A binder at this site has to cover small nonpolar side chains and exposed backbone while accommodating the acidic and basic groups scattered around them. The target is a NifU-related protein from Maricaulaceae involved in Fe-S cluster formation, or possibly one domain of it.

Target sequence: MSEIYTNDLLELAADILHIGRLPDPDGSASRVSRICGSELTLDLKVADGRIADLGLEVKACALGQASASVFARAALGADLEEIRVTREALRLMLKEGAPAPNGRFSALKALQPAASYRQRHGSIMLAFDAAEQAFEAALSQD

Starting 64-residue minibinder: NEEIKMQKKLIKEKAEEIDELDEEEDEEYDSDGAFEIIEELNEVQELIYILIQKLRRLLKRERA

Folding the sequences together gives this model.
């Protein structure tokens, strides 16, 4: 029936790294998808302009869980530019059928069929929306 | 592992169920109907989350 709920996608959705909160984050963000009630909280520590540690809590649909998993497994070492570029590429992949993001988050290509699932786009974007916001918060701290 | 295979199949079936509910919502919306559809979606979403957490535990056990 649906080609998006592959074995690989379901394992991504289940095997999310860095679950939990950080005790003293440099920046944090919480995001909610209004339609399906998905939610994600991301804590970051940033060193030398790159993600040095992270913790996240997420409750989302299978597609949102998988997107958060891709973020979590590849986030260490990412800088803000990589986050911003990936977030925009992901948005374009979903909204306009553009190619999947390149680079450390290229596993997002598993979500490319979700372009047809418009009601899931917000859930899929949660982790990357939160990442940009949390990173910007971390850089605003002195 | 047969238990992991069955769990994935169950998650896929429920995820497809919720996708079908979302598609039907667009054409016959009213305020009372919208609230009931949103509540039903949340209930199935909660079940899917629980099933994913069980899959997580099964995967950890196999890898240990």
């Amino acid at each position: 029936m649906s080609e998006i709920y592959t074995n690989d996608l379901l394992e991504l959705a289940a095997d999310i790294l860095h679950i939990g909160r950080l005790p003293d984050p440099d920046g944090s963000a919480s995001r909610v998808s209004r339609i399906c009630g998905s939610e994600l909280t991301l804590d970051l520590k940033v060193a030398d302009g790159r993600i040095a540690d992270l913790g996240l809590e997420v409750k989302a649909c299978a597609l949102g869980q998988a997107s958060a998993s891709v973020f979590a497994r590849a986030a260490l070492g990412a800088d803000l530019e990589e986050i911003r570029v990936t977030r925009e590429a992901l948005r374009l992949m979903l909204k306009e059928g553009a190619p999947a993001p390149n680079g450390r988050f290229s596993a997002l290509k598993a979500l490319q069929p979700a372009a047809s699932y418009r009601q899931r786009h917000g859930s899929i974007m949660l982790a990357f929306d939160a990442a940009e916001q949390a990173f910007e918060a971390a850089l605003s701290q002195d | 592992n047969e238990e992991i295979k069955m769990q994935k199949k169950l998650i896929k079936e429920k995820a497809e169920e919720i996708d079908e509910l979302d598609e039907e919502e667009d054409e016959e919306y009213d305020s009372d109907g919208a609230f009931e559809i949103i509540e039903e979606l949340n209930e199935v979403q909660e079940l899917i989350y629980i099933l994913i957490q069980k899959l997580r535990r099964l995967l950890k056990r196999e890898r240990a």

All structures and binding outcomes described here are computed predictions, and none has been measured.

Two binder helices form the starting interface. The first lies against the target's N-terminal region and reaches target Tyr117, Gln119 and Arg120. The second spans the target segments from Leu10 to Ile16 and from Lys59 to Ala62. Each mutant is made from, and compared with, the best design so far, called the incumbent.

Y49W is predicted to be beneficial and is carried forward. On the second helix, binder Tyr49 rests against target Lys59. Tryptophan keeps this contact and adds a hydrogen bond to the backbone of target Val58. The gain plausibly comes from an indole NH placed where the target strand can accept it.

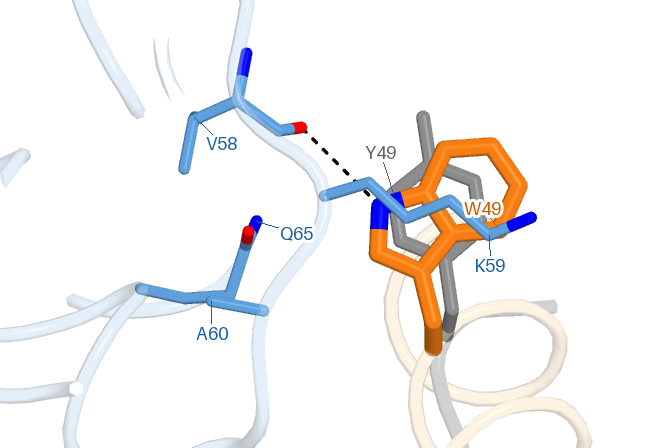
Y49W beside target Val58, Lys59, Ala60 and Gln65, with the old side chain in gray, the new one in orange and target residues in blue. Each close-up shows one of several predicted models, with close polar atoms joined by dashes; the description keeps to bonds found in a majority of the models.

D19S/E46Y/L55E/R63L is computed to be strongly unfavorable and is discarded. The mutant cannot be placed reliably on the target. In the incumbent, Asp19, Glu46 and Arg63 form salt bridges with target Arg120, Lys59 and Asp15, respectively, while Leu55 covers target Leu10 and Ala14. Removing those charges and bringing a carboxylate to a nonpolar patch could each be costly, but their effects cannot be separated.

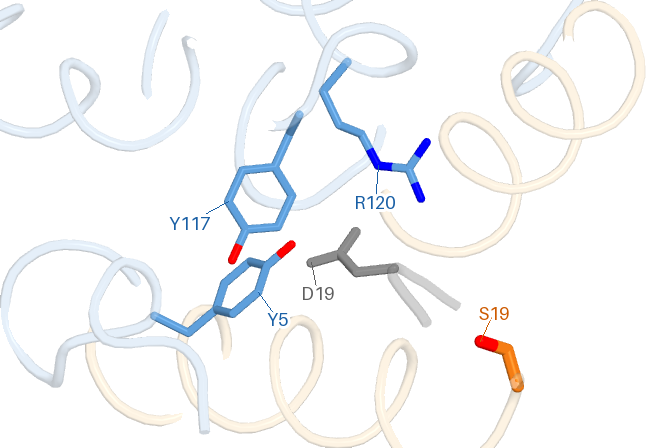
D19S overlaid on the incumbent's pose, with target Tyr5, Tyr117 and Arg120.

With K8L, the modelled interface deteriorates sharply, and the incumbent stays. Binder Lys8, on the first helix, lies along target Asn7, Leu10 and Glu11 and pairs with the Glu11 carboxylate. The leucine mutant has no dependable binding mode, which suggests that this incumbent relies on the ion pair.

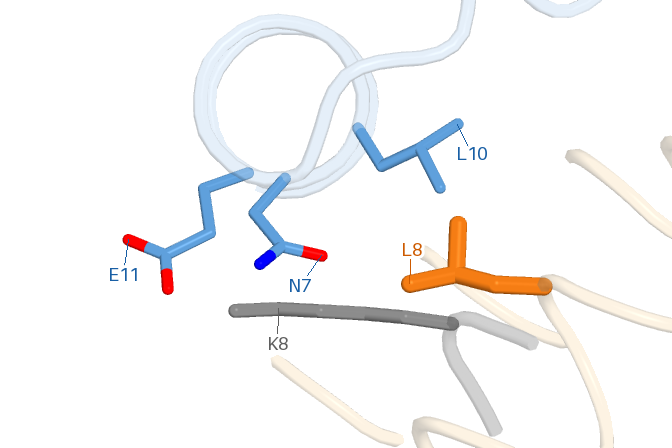
K8L overlaid on the incumbent's pose, with target Asn7, Leu10 and Glu11.

L59M is predicted to be neutral and is not adopted. Near the end of the binder's second helix, either side chain leans on target Glu11, so the more flexible methionine appears to offer nothing new.

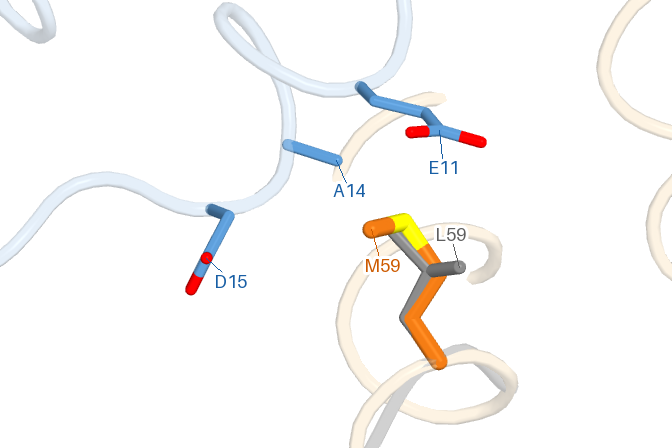
L59M near target Glu11, Ala14 and Asp15.

Q7T/A15E/D26A/L59M is predicted to stabilize the complex and becomes the incumbent. Binder Ala15 touches only target Tyr5. Glu15 keeps that contact, hydrogen bonds to the backbone of target Ala62, and engages target Arg120 through a salt bridge and a backbone hydrogen bond. Binder Ile18 also meets Arg120, although binder Lys8 leaves target Asn7 and binder Trp49 loses its hydrogen bond. Binder positions 7 and 26 make no lasting contact, and Met59 still meets target Glu11. Glu15 is therefore the likeliest contributor, though this mutant does not isolate it.

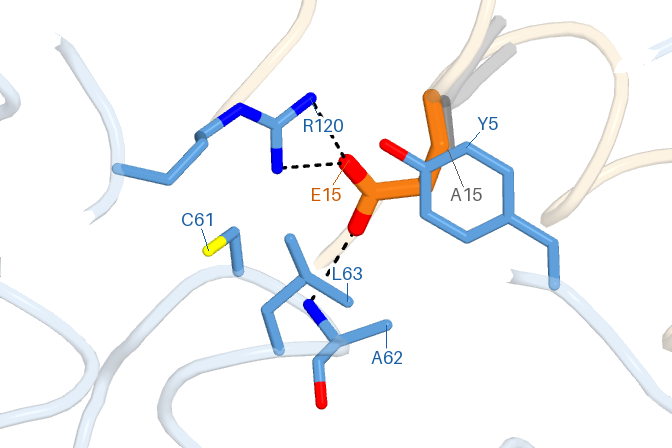
A15E among target Tyr5, Cys61, Ala62, Leu63 and Arg120.

Predicted affinity increases with E17R, which is retained. Neither side chain at this first-helix position touches the target steadily, and the salt bridge between binder Asp22 and target Arg120 disappears. The contacts do not explain the gain.

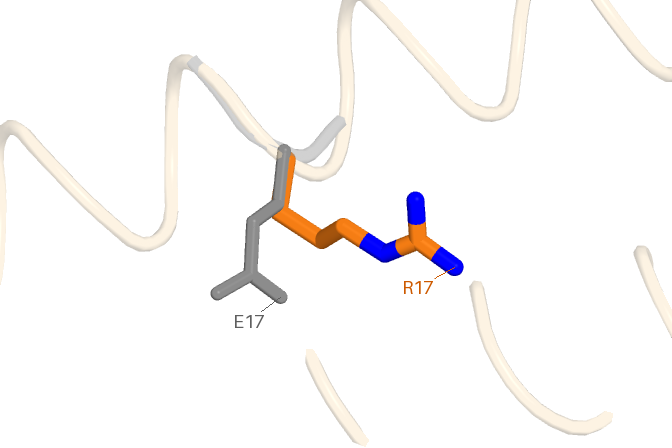
E17R, with no target residue near enough to draw.

The reversion E15A is predicted to be highly deleterious, so Glu15 stays. Alanine still touches target Tyr5 but gives up the polar network with target Ala62 and Arg120, and binder Ile18 disengages. Binder Asp22 regains its salt bridge and Asp19 settles against target Tyr5, without making up the loss. This single mutation isolates the importance of Glu15, whose carboxylate probably ties separate parts of the target to the first helix.

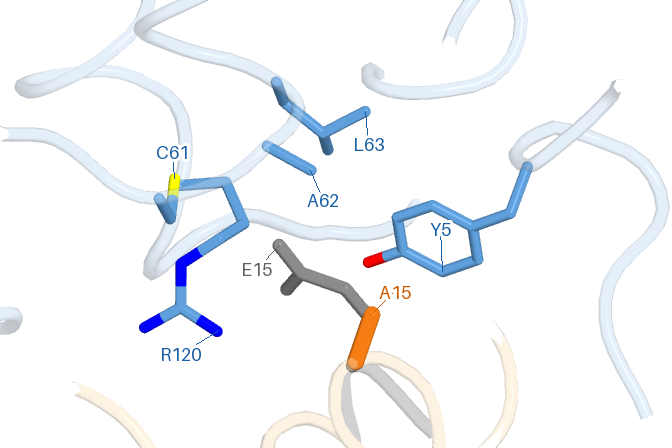
E15A among target Tyr5, Cys61, Ala62, Leu63 and Arg120.

K8L, made on the present incumbent, is computed to be favorable and is kept. Leucine gives up the salt bridge to target Glu11 and sits against target Asn7 and Leu10. Binder Asp19 and Trp49 gain contact with target Tyr5 and Val58, respectively, while binder Leu55 leaves target Leu10. The same mutation was strongly unfavorable earlier. One interpretation is that, with Glu15 anchoring the helix, the ion pair becomes dispensable and nonpolar contact is worth more.

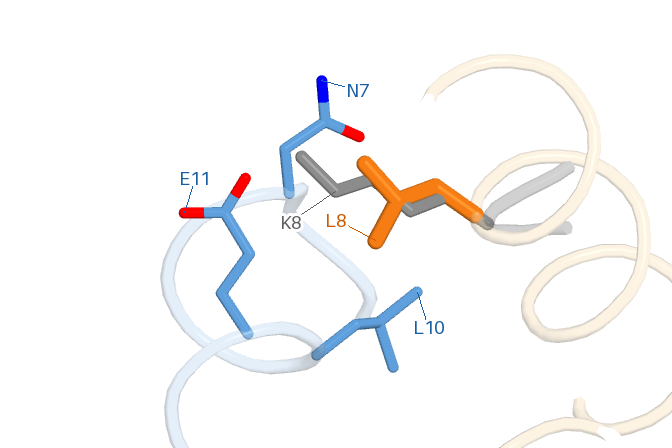
K8L beside target Asn7, Leu10 and Glu11.

N42I leaves predicted affinity essentially unchanged and is not kept. Neither residue at this second-helix position engages the target consistently. Binder Gln45 loses a hydrogen bond to the backbone of target Cys36, apparently at little cost.

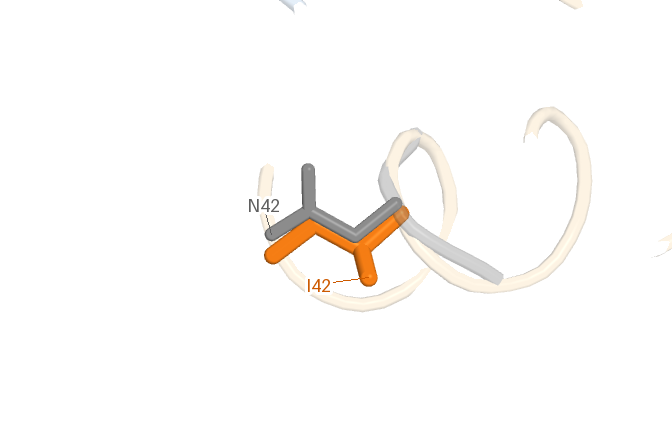
N42I, with no target residue within drawing range.

D22A is predicted to destabilize the complex, and the incumbent stands. Both binder residues contact target Gln119, so the contacts offer no clear cause. A polar side chain may simply suit this part of the first helix better than a methyl group does.

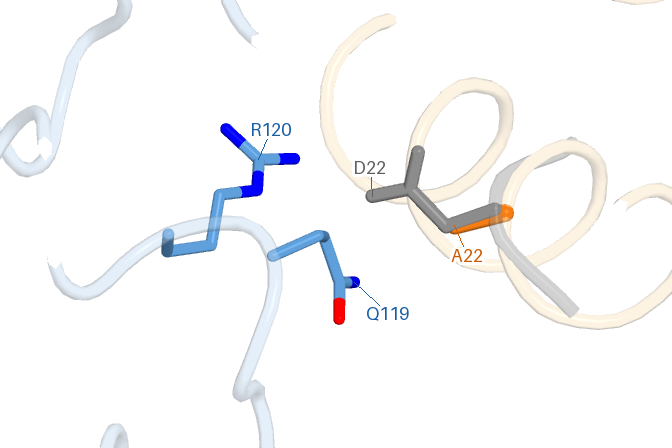
D22A near target Gln119 and Arg120.

For K12L/E15F/E46W/W49A, predicted affinity decreases steeply, and the mutant is dropped. No credible arrangement of the complex emerges. The mutations remove the binder's Glu15 network, its Glu46 salt bridge to target Lys59 and its indole against target Val58 and Lys59, and they replace the lysine lying on target Tyr5. Losing Glu15 might suffice, given the alanine reversion, but the other changes may contribute.

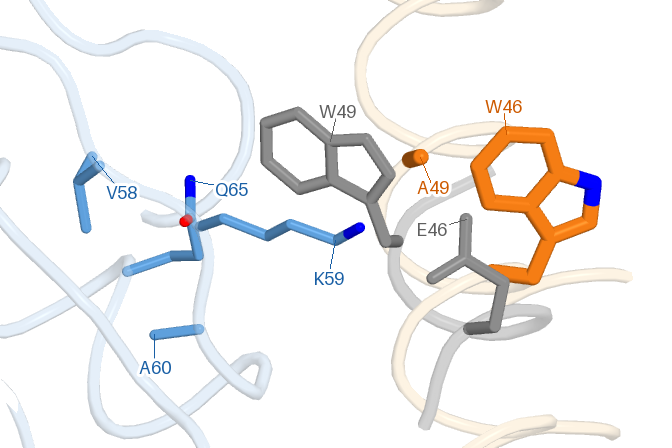
E46W/W49A overlaid on the incumbent's pose, with target Val58, Lys59, Ala60 and Gln65.

L8H/E15Y/I52W/R56M is computed to be very unfavorable and is set aside. Its placement is too uncertain to assign new contacts. Besides replacing Leu8 and Glu15, it enlarges binder Ile52, which fits against target Ala14 and Ala62. It also removes binder Arg56, whose hydrogen bonds to the backbone of target Ala14 and Ile16 a methionine side chain cannot supply. No single mutation can be blamed.

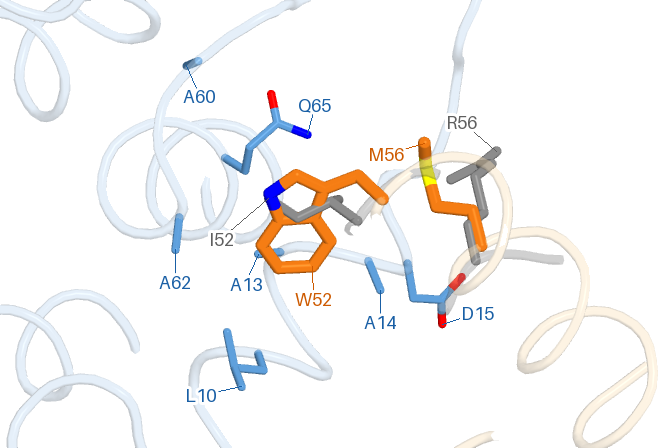
I52W/R56M with target Leu10, Ala13, Ala14, Asp15, Ala62 and Gln65.

D22Q is predicted to be neutral, and Asp22 remains. Glutamine preserves the contact with target Gln119. Taken with the alanine result, this suggests that polarity or size matters more than negative charge at binder position 22.

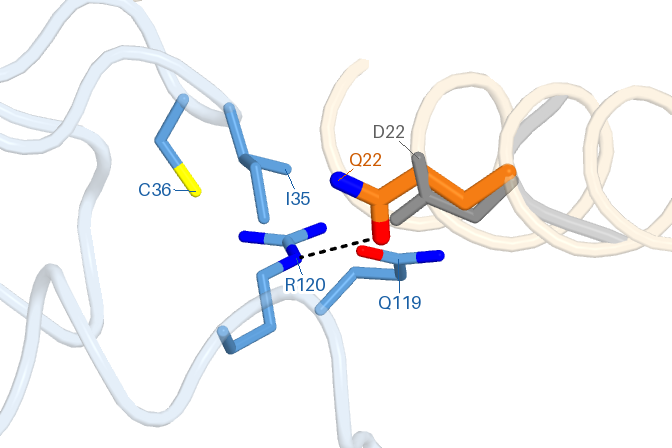
D22Q near target Ile35, Cys36, Gln119 and Arg120.

The modelled interface is about as good with K60I as without it, so the incumbent is unchanged. This position on the binder's second helix has no persistent target partner as either lysine or isoleucine.

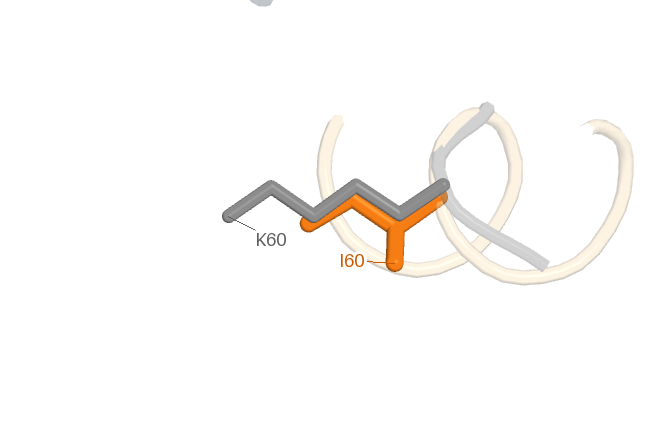
K60I, with no target residue close enough to show.

Q45N has little effect on predicted affinity and is not carried forward. Binder Gln45 hydrogen bonds to the backbone of target Cys36, whereas the shorter asparagine only grazes target Cys36 and Cys61. As with N42I, that hydrogen bond seems expendable.

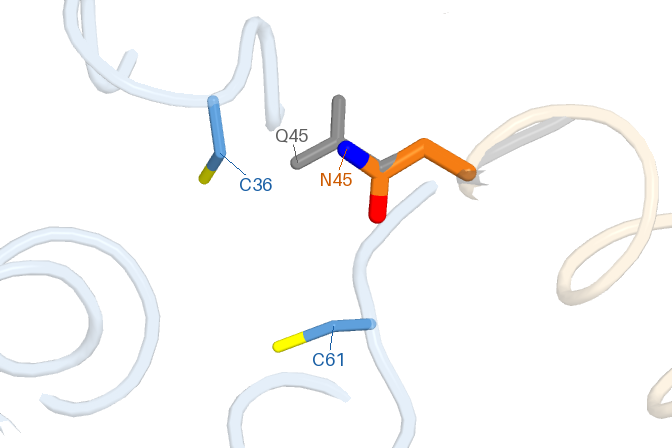
Q45N beside target Cys36 and Cys61.

I52L is computed to be neutral, leaving Ile52 in place. Leucine keeps the contacts with target Ala14 and Ala62 and extends to target Ala13 and Gln65, while binder Trp49 loses touch with target Val58. Either aliphatic isomer appears to fit, and touching more residues brings no predicted advantage.

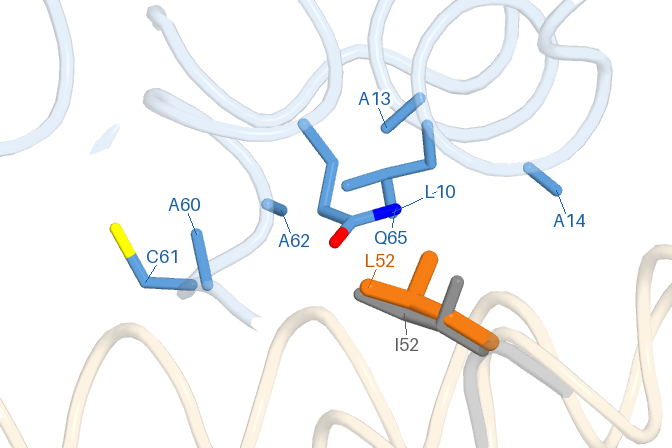
I52L among target Leu10, Ala13, Ala14, Ala62 and Gln65.

L8W is predicted to destabilize the complex severely and is rejected. Where leucine meets target Asn7 and Leu10, the indole reaches target Tyr5, Leu9, Leu10 and Ala62 and hydrogen bonds to the Tyr5 backbone. Binder Glu15 and Ile52 gain contacts too. However, binder Ile11, Glu16 and Ile18 no longer rest on target Leu10, Tyr5 and Arg120, respectively, suggesting that the bulky ring changes how the first helix is seated.

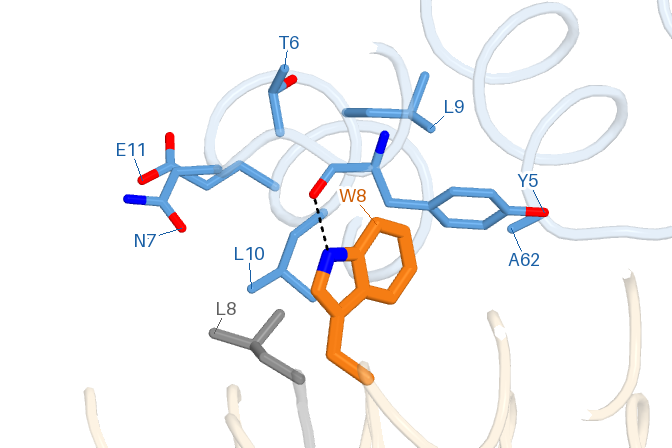
L8W among target Tyr5, Asn7, Leu9, Leu10 and Ala62.

With D22H/I52W/M59Y/R63Q, the modelled interface deteriorates greatly, and the incumbent is retained. Binder His22 still meets target Gln119, Trp52 spreads onto target Leu10, Ala13 and Gln65, and Tyr59 trades target Glu11 and Asp15 for Ala14. The salt bridges from binder Arg63 to target Asp15 and from binder Glu46 to target Lys59 vanish. Binder Arg56 exchanges its hydrogen bond to target Ala14 for one to Gln65. Crowding and lost charge pairing are both plausible causes, but neither is isolated.

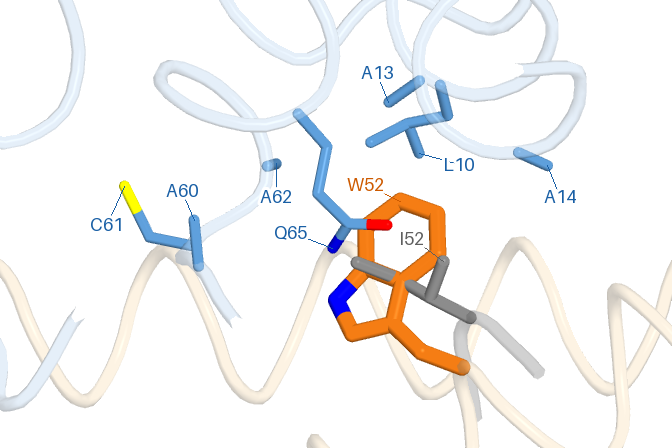
I52W among target Leu10, Ala13, Ala14, Ala62 and Gln65.

The best design overall carries Q7T/K8L/A15E/E17R/D26A/Y49W/L59M. It is computed to be far more favorable than the starting design, and its interface is predicted with confidence.

Final sequence: NEEIKMTLKLIKEKEERIDELDEEEAEEYDSDGAFEIIEELNEVQELIWILIQKLRRLMKRERA

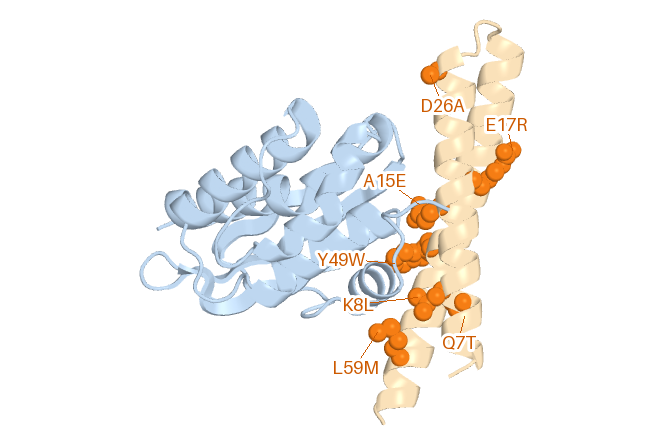
The final complex, with the target in pale blue, the binder in pale orange and side chains that differ from the start as orange spheres.

On the binder's first helix, the predictions most clearly favor glutamate at position 15, reaching target Tyr5, Arg120 and the Ala62 backbone. Binder Asp19 also engages target Tyr5 and Arg120, although it is never varied alone. In a design that has this acidic anchor, position 8 favors leucine against target Leu10, and position 22 accepts aspartate or glutamine beside target Gln119. Arginine is preferred to glutamate at binder position 17, for no reason evident in the contacts.

On the second helix, the predictions favor tryptophan at position 49 against target Lys59 and accept isoleucine or leucine at 52 over target Ala14 and Ala62. The favored designs also keep binder Glu46 and Arg63 for salt bridges, Arg56 for backbone hydrogen bonds and Leu55 for nonpolar contact, though evidence for these comes only from combined mutations. Binder positions 42, 45, 59 and 60 tolerate the single substitutions tried. The changes to avoid are loss of Glu15, tryptophan at position 8, alanine at position 22 and removal of several charge pairs at once.